Engineer: The target is pyocin activator protein PrtN from Vibrio.

Target sequence: MNEQALKKRIVLVTQQYGAEIPVKNICQRYFNCSVKTANERIKARTFALPAFRTTGTNSGDFFVAAEDLAELIETQRANAKAEWEAANSIH

Starting nanobody: QVQLQESGGGLVQAGGSLRLSCAVSGIRFYLAVLYWYRQAPGKQRELVAIIDILGDTKYADSAKGRFTISRDNTKNTVYLQMDNLKPEDTAVYYCNARRLDTQYWGQGTQVTVSS

The predicted pose of the binder on its target:
């Protein structure tokens, strides 16, 4: 069940951003930080998702895998739904 | 196979501090939500602290201001810093990792706070 939801999210994320997603395109929306801050966190190994370069240089953009972003989104959605259900369950 | 191993428990005087660690293997740690629970003798297991994938934290009222949950994704380890310990904090402390709908439990570490 949740694996199907993840598969659908992977498709949607990939359609929106590609299979390898530039961190600069998603850092504000999903991590509430500037690209400068995101890059600092990646270099310090404190960014929430693994990030990589595709160019082999120190100056290239960082990317994340669409699968990892999709799972982050689904995890946050599921947690929010659970909290919403707890707050709206009256017995 | 998923393994969670707590450490850092022990005997401490009231007002003291302990730092618990939980090393996690066998899952993608960076996509896990991490929890600390505790269970005192004769009581139900209770939630102490949560740290999510983004590093956002939540605490039980009994822990607020005294306990700090943190994570290190490079070491696949979640921590619980416990300050100003009270005898009421005496319990077995368990870490829990949740990925998707699956939860994984550690075996627990004993914390004993003497007056």
């Amino acid at each position: 069940m949740n694996e199907q939801a993840l598969k659908k999210r992977i498709v949607l994320v990939t359609q929106q951003y590609g299979a390898e997603i530039p961190v600069k395109n998603i850092c504000q929306r999903y991590f509430n930080c500037s690209v400068k801050t995101a890059n600092e966190r990646i270099k310090a190994r404190t960014f929430a998702l693994p990030a990589f370069r595709t160019t082999g240089t120190n100056s290239g953009d960082f990317f994340v895998a669409a699968e990892d972003l999709a799972e982050l989104i689904e995890t946050q959605r599921a947690n929010a739904k659970a909290e919403w259900e707890a707050a709206n369950s009256i017995h | 196979q998923v393994q969670l191993q707590e450490s850092g428990g022990g005997l401490v005087q009231a007002g003291g501090s302990l730092r618990l660690s939980c090393a996690v293997s066998g899952i993608r740690f960076y996509l896990a939500v991490l929890y600390w629970y505790r269970q005192a003798p004769g009581k139900q297991r209770e939630l102490v602290a949560i740290i999510d994938i983004l590093g956002d934290t939540k605490y039980a009222d009994s822990a607020k201001g005294r306990f700090t949950i943190s994570r290190d994704n490079t070491k696949n380890t979640v921590y619980l810093q416990m300050d100003n310990l009270k005898p009421e904090d005496t319990a077995v402390y368990y870490c829990n990792a949740r990925r998707l709908d699956t939860q994984y439990w550690g075996q627990g570490t004993q914390v004993t706070v003497s007056s």

All structures and binding changes here are computed predictions, not laboratory measurements.

What does L54T+G55N in the binder's CDR2 do?

Analyst: Predicted affinity falls. In the starting design, our baseline, binder L54 rests against target F31, while G55 has no consistent partner. The variant cannot be placed reliably on the target. A shorter side chain at 54 or the loss of glycine's flexibility could matter, but the pair doesn't separate them.

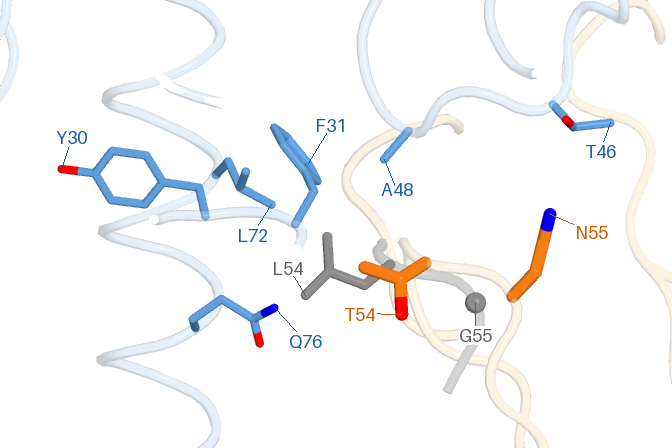
L54T+G55N near target F31, L72 and Q76, with old side chains in gray, new ones in orange and target residues in blue. Here and below, any dashes link polar atoms that lie close in one sampled model; the text counts only contacts that most of the models share.

Engineer: What about V33H in CDR1?

Analyst: It is predicted to weaken binding. Binder V33 only grazes target T75 and N79, and with histidine no dependable binding mode emerges. A polar ring may be a poor match for this helical surface.

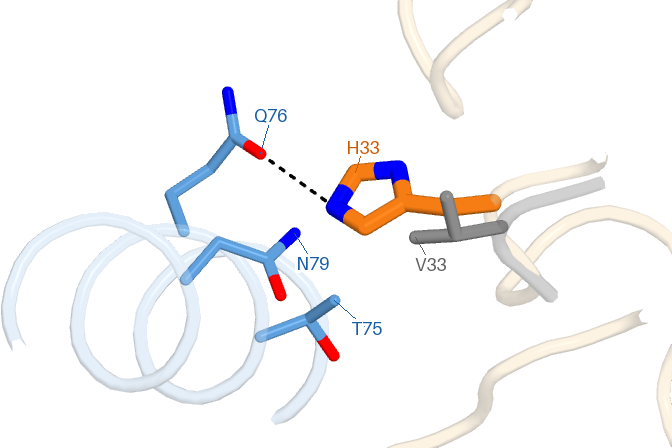
V33H beside target T75, Q76 and N79.

Engineer: And histidine in CDR2, with I53H?

Analyst: That variant underperforms in silico. Binder I53 lies against target L72 and T75, whereas the histidine's position is uncertain. I infer that this patch prefers an aliphatic side chain, which can bury the target's leucine without burying polar atoms.

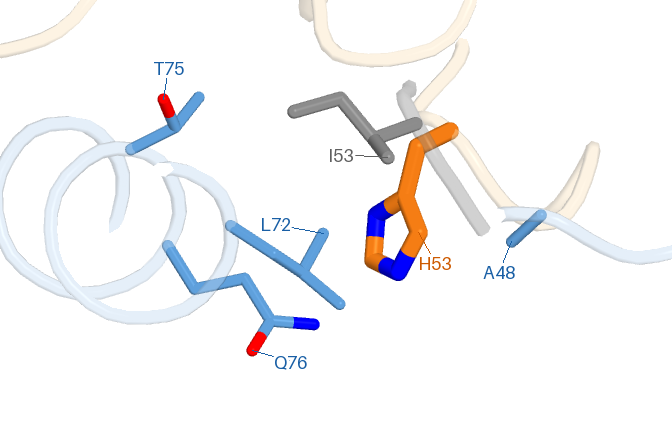
I53H with target A48, L72, T75 and Q76.

Engineer: How does Y30R+I53L, spanning CDR1 and CDR2, fare?

Analyst: Predicted affinity decreases. Binder Y30 sits against target L49, P50 and D68 and hydrogen-bonds to D68, while I53 meets target L72 and T75. The variant gives no trustworthy complex. Arginine removes the aromatic ring and leucine shifts the branch point at 53, so either could spoil the fit.

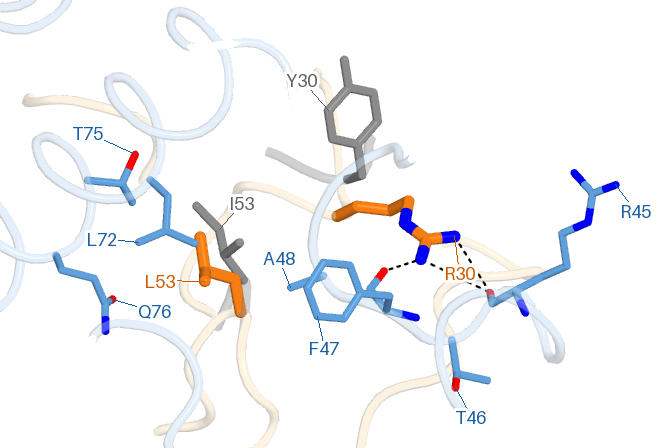
Y30R+I53L near target R45, A48, L72 and T75.

Engineer: What happens with R28L+L31E, both in CDR1?

Analyst: The pair is predicted to destabilize the complex. Binder R28 forms salt bridges with target D68 and E71, and L31 leans on that same glutamate. The new contacts are unresolved, but removing a positive charge and adding a negative one beside an acidic patch plausibly turns attraction into repulsion.

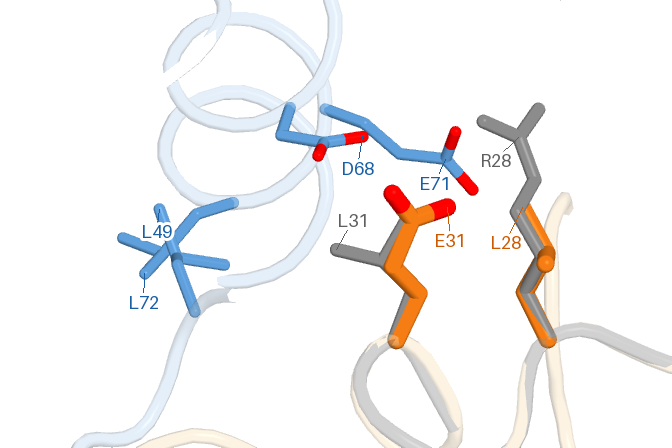
R28L+L31E laid onto the baseline's pose, with target L49, D68, E71 and L72.

Engineer: In CDR3, what does R99H+D101S do?

Analyst: Predicted affinity falls. Binder R99 makes a salt bridge with target E71, and D101 contacts and hydrogen-bonds to target N2. The variant has no well-defined placement. Histidine is mostly neutral and serine is shorter than aspartate, so both interactions may suffer.

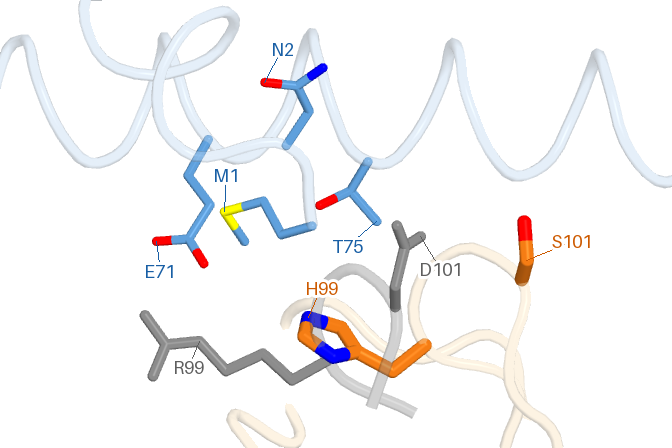
R99H+D101S with target M1, N2, E71 and T75.

Engineer: And D52S+R99D, in CDR2 and CDR3?

Analyst: It underperforms the baseline in silico. Binder D52 only brushes target Q76, while R99D puts a negative charge where arginine pairs with target E71. Charge reversal is a reasonable suspect, though without a reliable structure or a separate D52S variant I can't assign the loss.

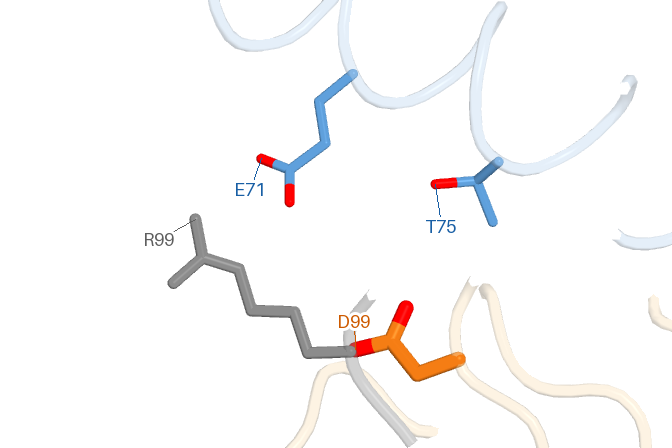
R99D beside target E71 and T75.

Engineer: What about L31R alone, in CDR1?

Analyst: It is predicted to weaken binding. Binder L31 touches target E71, so arginine might seem a natural partner, yet no convincing bound arrangement appears. Leucine's compact, nonpolar shape may matter more here than an opposite charge.

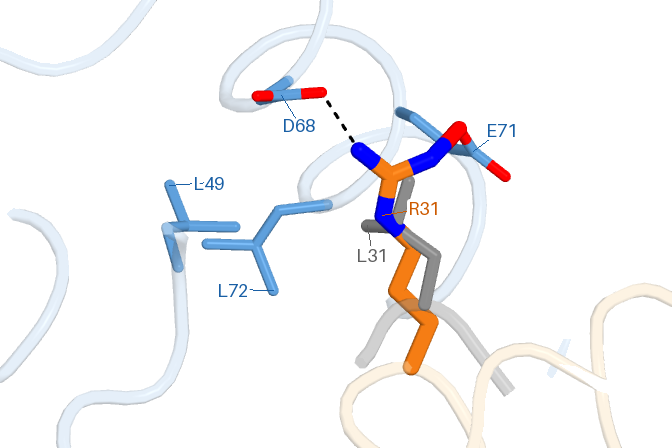
L31R with target L49, D68, E71 and L72.

Engineer: How does I53F+L54H in CDR2 compare?

Analyst: Predicted affinity decreases. Rings replace the aliphatic side chains that meet target L72 and T75 from position 53 and target F31 from position 54. Where those rings would sit is unclear, but they may be too bulky for this surface.

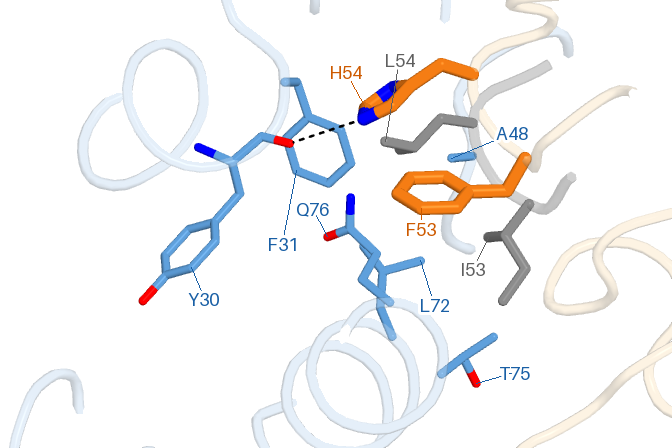
I53F+L54H near target F31, L72, T75 and Q76.

Engineer: What does R99H in CDR3 do by itself?

Analyst: It is predicted to destabilize the complex, so this substitution is unfavorable even without D101S. The variant cannot be positioned with confidence. Histidine probably lacks the reach and charge to replace arginine's salt bridge to target E71.

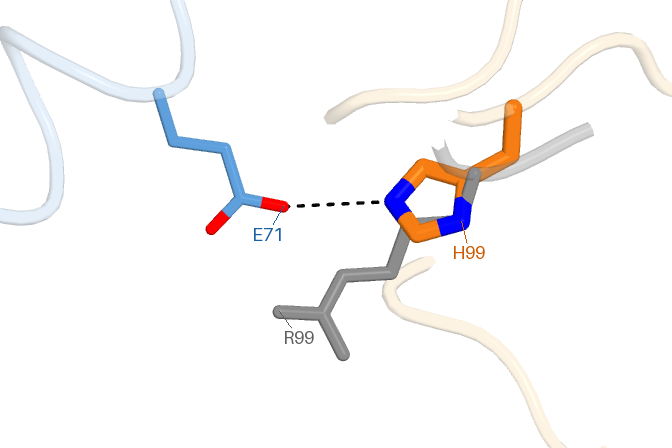
R99H beside target E71.

Engineer: And R99N+L100I in the same loop?

Analyst: Predicted affinity falls. Binder R99 and L100 both meet target E71, through charge and packing respectively, and the variant's geometry is uncertain. Every replacement of R99 so far fits a need for that salt bridge, although L100I may also contribute.

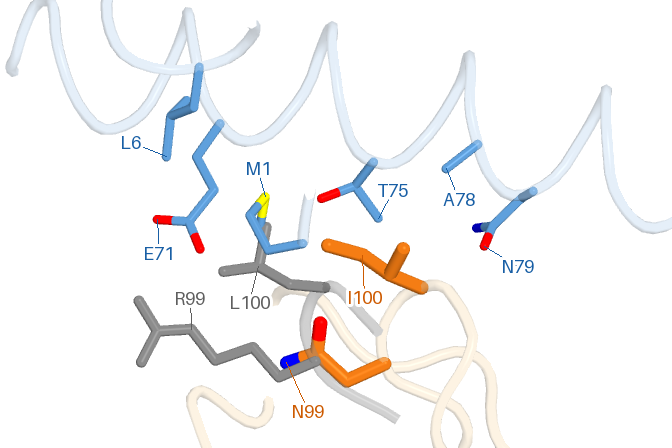
R99N+L100I with target L6, E71, T75 and A78.

Engineer: What about L31Y in CDR1?

Analyst: It underperforms in silico, so the starting design remains the baseline. No credible complex shows what replaces leucine's contact with target E71. Tyrosine and arginine are both larger and more polar than leucine, which suggests that position 31 suits a modest hydrophobic side chain.

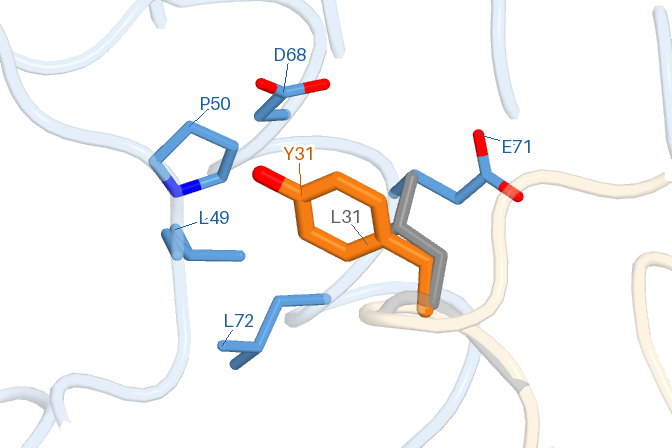
L31Y laid onto the baseline's pose, with target L49, P50, D68, E71 and L72.

Engineer: How does I53V+L54T in CDR2 fare?

Analyst: Predicted affinity rises sharply, and this becomes the baseline. Binder V53 keeps the contact with target L72 and exchanges T75 for Q76, to which it also makes a backbone hydrogen bond. T54 still rests against target F31. Elsewhere, binder L31 gains target L72, V33 settles against target N79, and Y35 hydrogen-bonds to N79. Binder framework residue T74 loses target R45, and L100 loses target E71.

These scattered changes suggest that smaller CDR2 side chains let the binder reseat along the helical surface. Neither substitution is isolated. L54T also appears in the unfavorable pair with G55N, so its companion evidently matters.

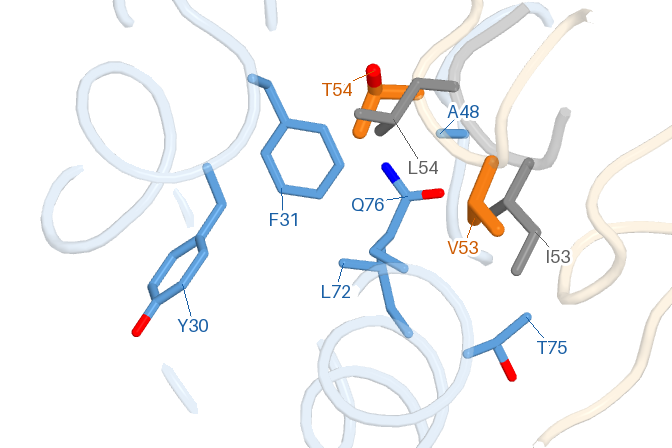
I53V+L54T near target F31, L72, T75 and Q76.

Engineer: From that baseline, what does D52H+L100H, in CDR2 and CDR3, do?

Analyst: It is predicted to weaken binding greatly. In this baseline, binder D52 contacts and hydrogen-bonds to target Q76, while L100 touches target N2 and makes a backbone hydrogen bond to T75. With both histidines, no reliable placement remains. The rings could disrupt the pairing with Q76, the seating of CDR3, or both.

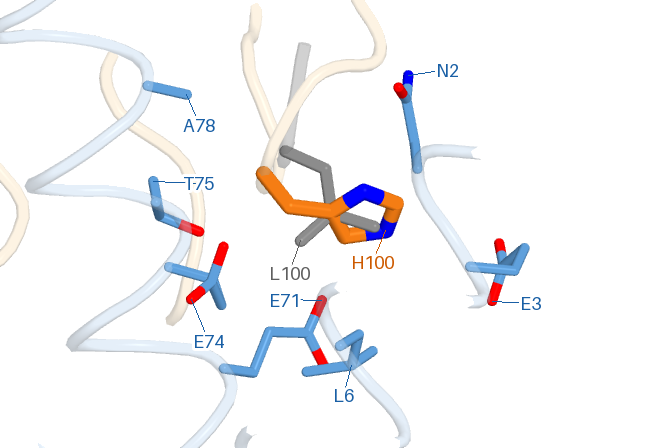
L100H with target N2, L6, E74 and T75.

Engineer: What about V33I in CDR1?

Analyst: Predicted affinity increases, and the substitution joins the baseline. Binder V33 lies against target N79, whereas I33 reaches T75 and Q76 as well. The extra carbon appears to fill space along the helix while keeping the branched, nonpolar character that histidine lacks. The gain comes despite losing binder I50's contact with target E83 and V53's backbone hydrogen bond to target Q76.

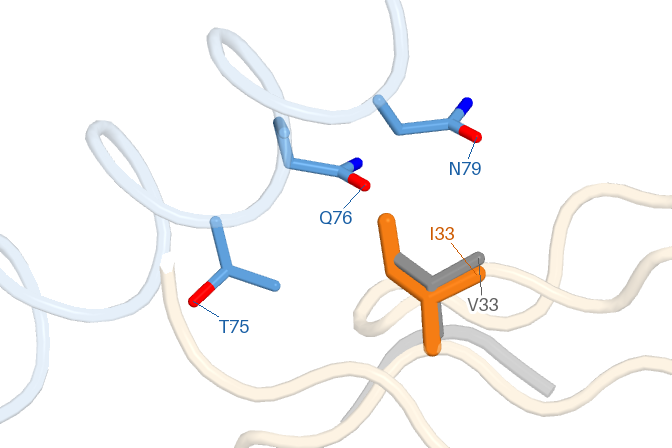
V33I beside target T75, Q76 and N79.

Engineer: And Y30F in the same loop?

Analyst: It is predicted to destabilize the complex, so tyrosine stays. Binder F30 still sits against target L49 and P50, but the contact and hydrogen bond with D68 disappear. Since only the hydroxyl is removed, that bond is the likely explanation.

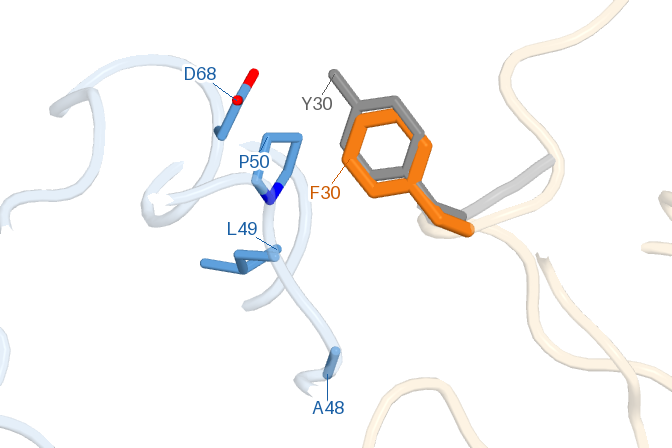
Binder Y30F with target A48, L49, P50 and D68.

Engineer: How does R98H in CDR3 compare?

Analyst: Predicted affinity falls steeply, and the baseline stands. Binder R98 lies along target T75, A78 and N79, while the variant finds no dependable binding mode. This arginine has no modelled salt bridge to the target, so its value may lie in a long side chain covering surface that histidine cannot reach.

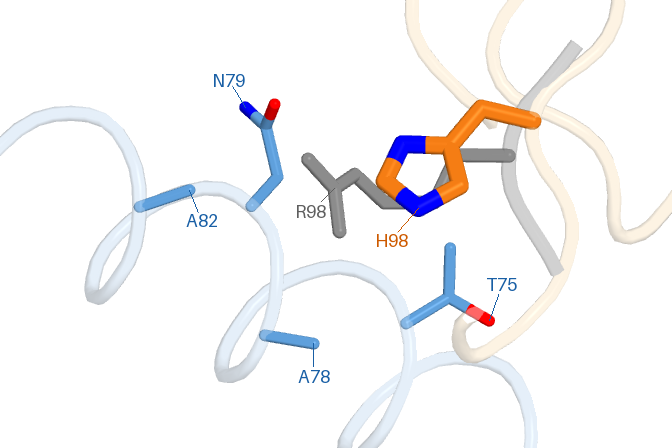
R98H with target T75, A78, N79 and A82.

Engineer: Which design is best overall?

Analyst: The one carrying V33I+I53V+L54T. It far outperforms the starting design in silico, and its interface is predicted with confidence.

Final sequence: QVQLQESGGGLVQAGGSLRLSCAVSGIRFYLAILYWYRQAPGKQRELVAIIDVTGDTKYADSAKGRFTISRDNTKNTVYLQMDNLKPEDTAVYYCNARRLDTQYWGQGTQVTVSS

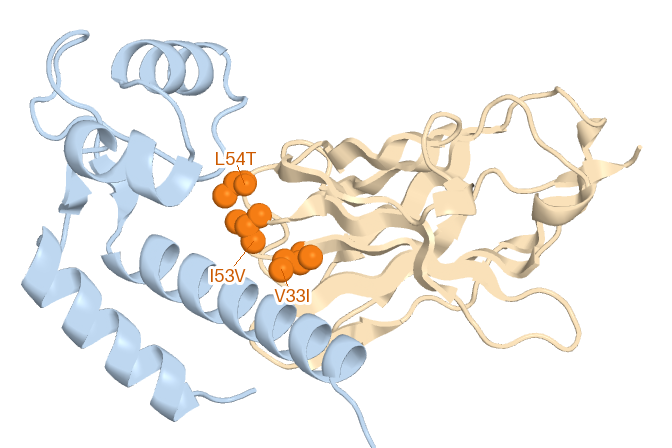
The whole final complex, with the target in pale blue, the binder in pale orange and the V33I+I53V+L54T side chains as orange spheres.

Engineer: What does this target want from a binder?

Analyst: The predictions favor close aliphatic packing on the target's helical surface around L72, T75, Q76 and N79. On the binder, that means leucine at 31, isoleucine at 33, and the compact pair of valine at 53 and threonine at 54, the latter against target F31. They also favor the long arginine at 98 and tyrosine at 30, whose ring meets target L49 and P50 while its hydroxyl bonds to D68.

Charged and polar partners surround that core. Binder R99 pairs with target E3 and E71, R28 with target E71, and K58 with target E83. Binder D52 and Y35 hydrogen-bond to target Q76 and N79 respectively. Binder L100 meets target L6, E74 and T75, and D101 meets target N2. Of these, only R99 is substituted alone, so support for the others is less direct.

The predictions argue against removing positive charge or adding acids near target E71, placing large polar side chains at 31, dropping the hydroxyl at 30, and putting histidine at 33, 53, 98 or 99. They favor keeping the salt bridges while making small adjustments to side-chain size in the core.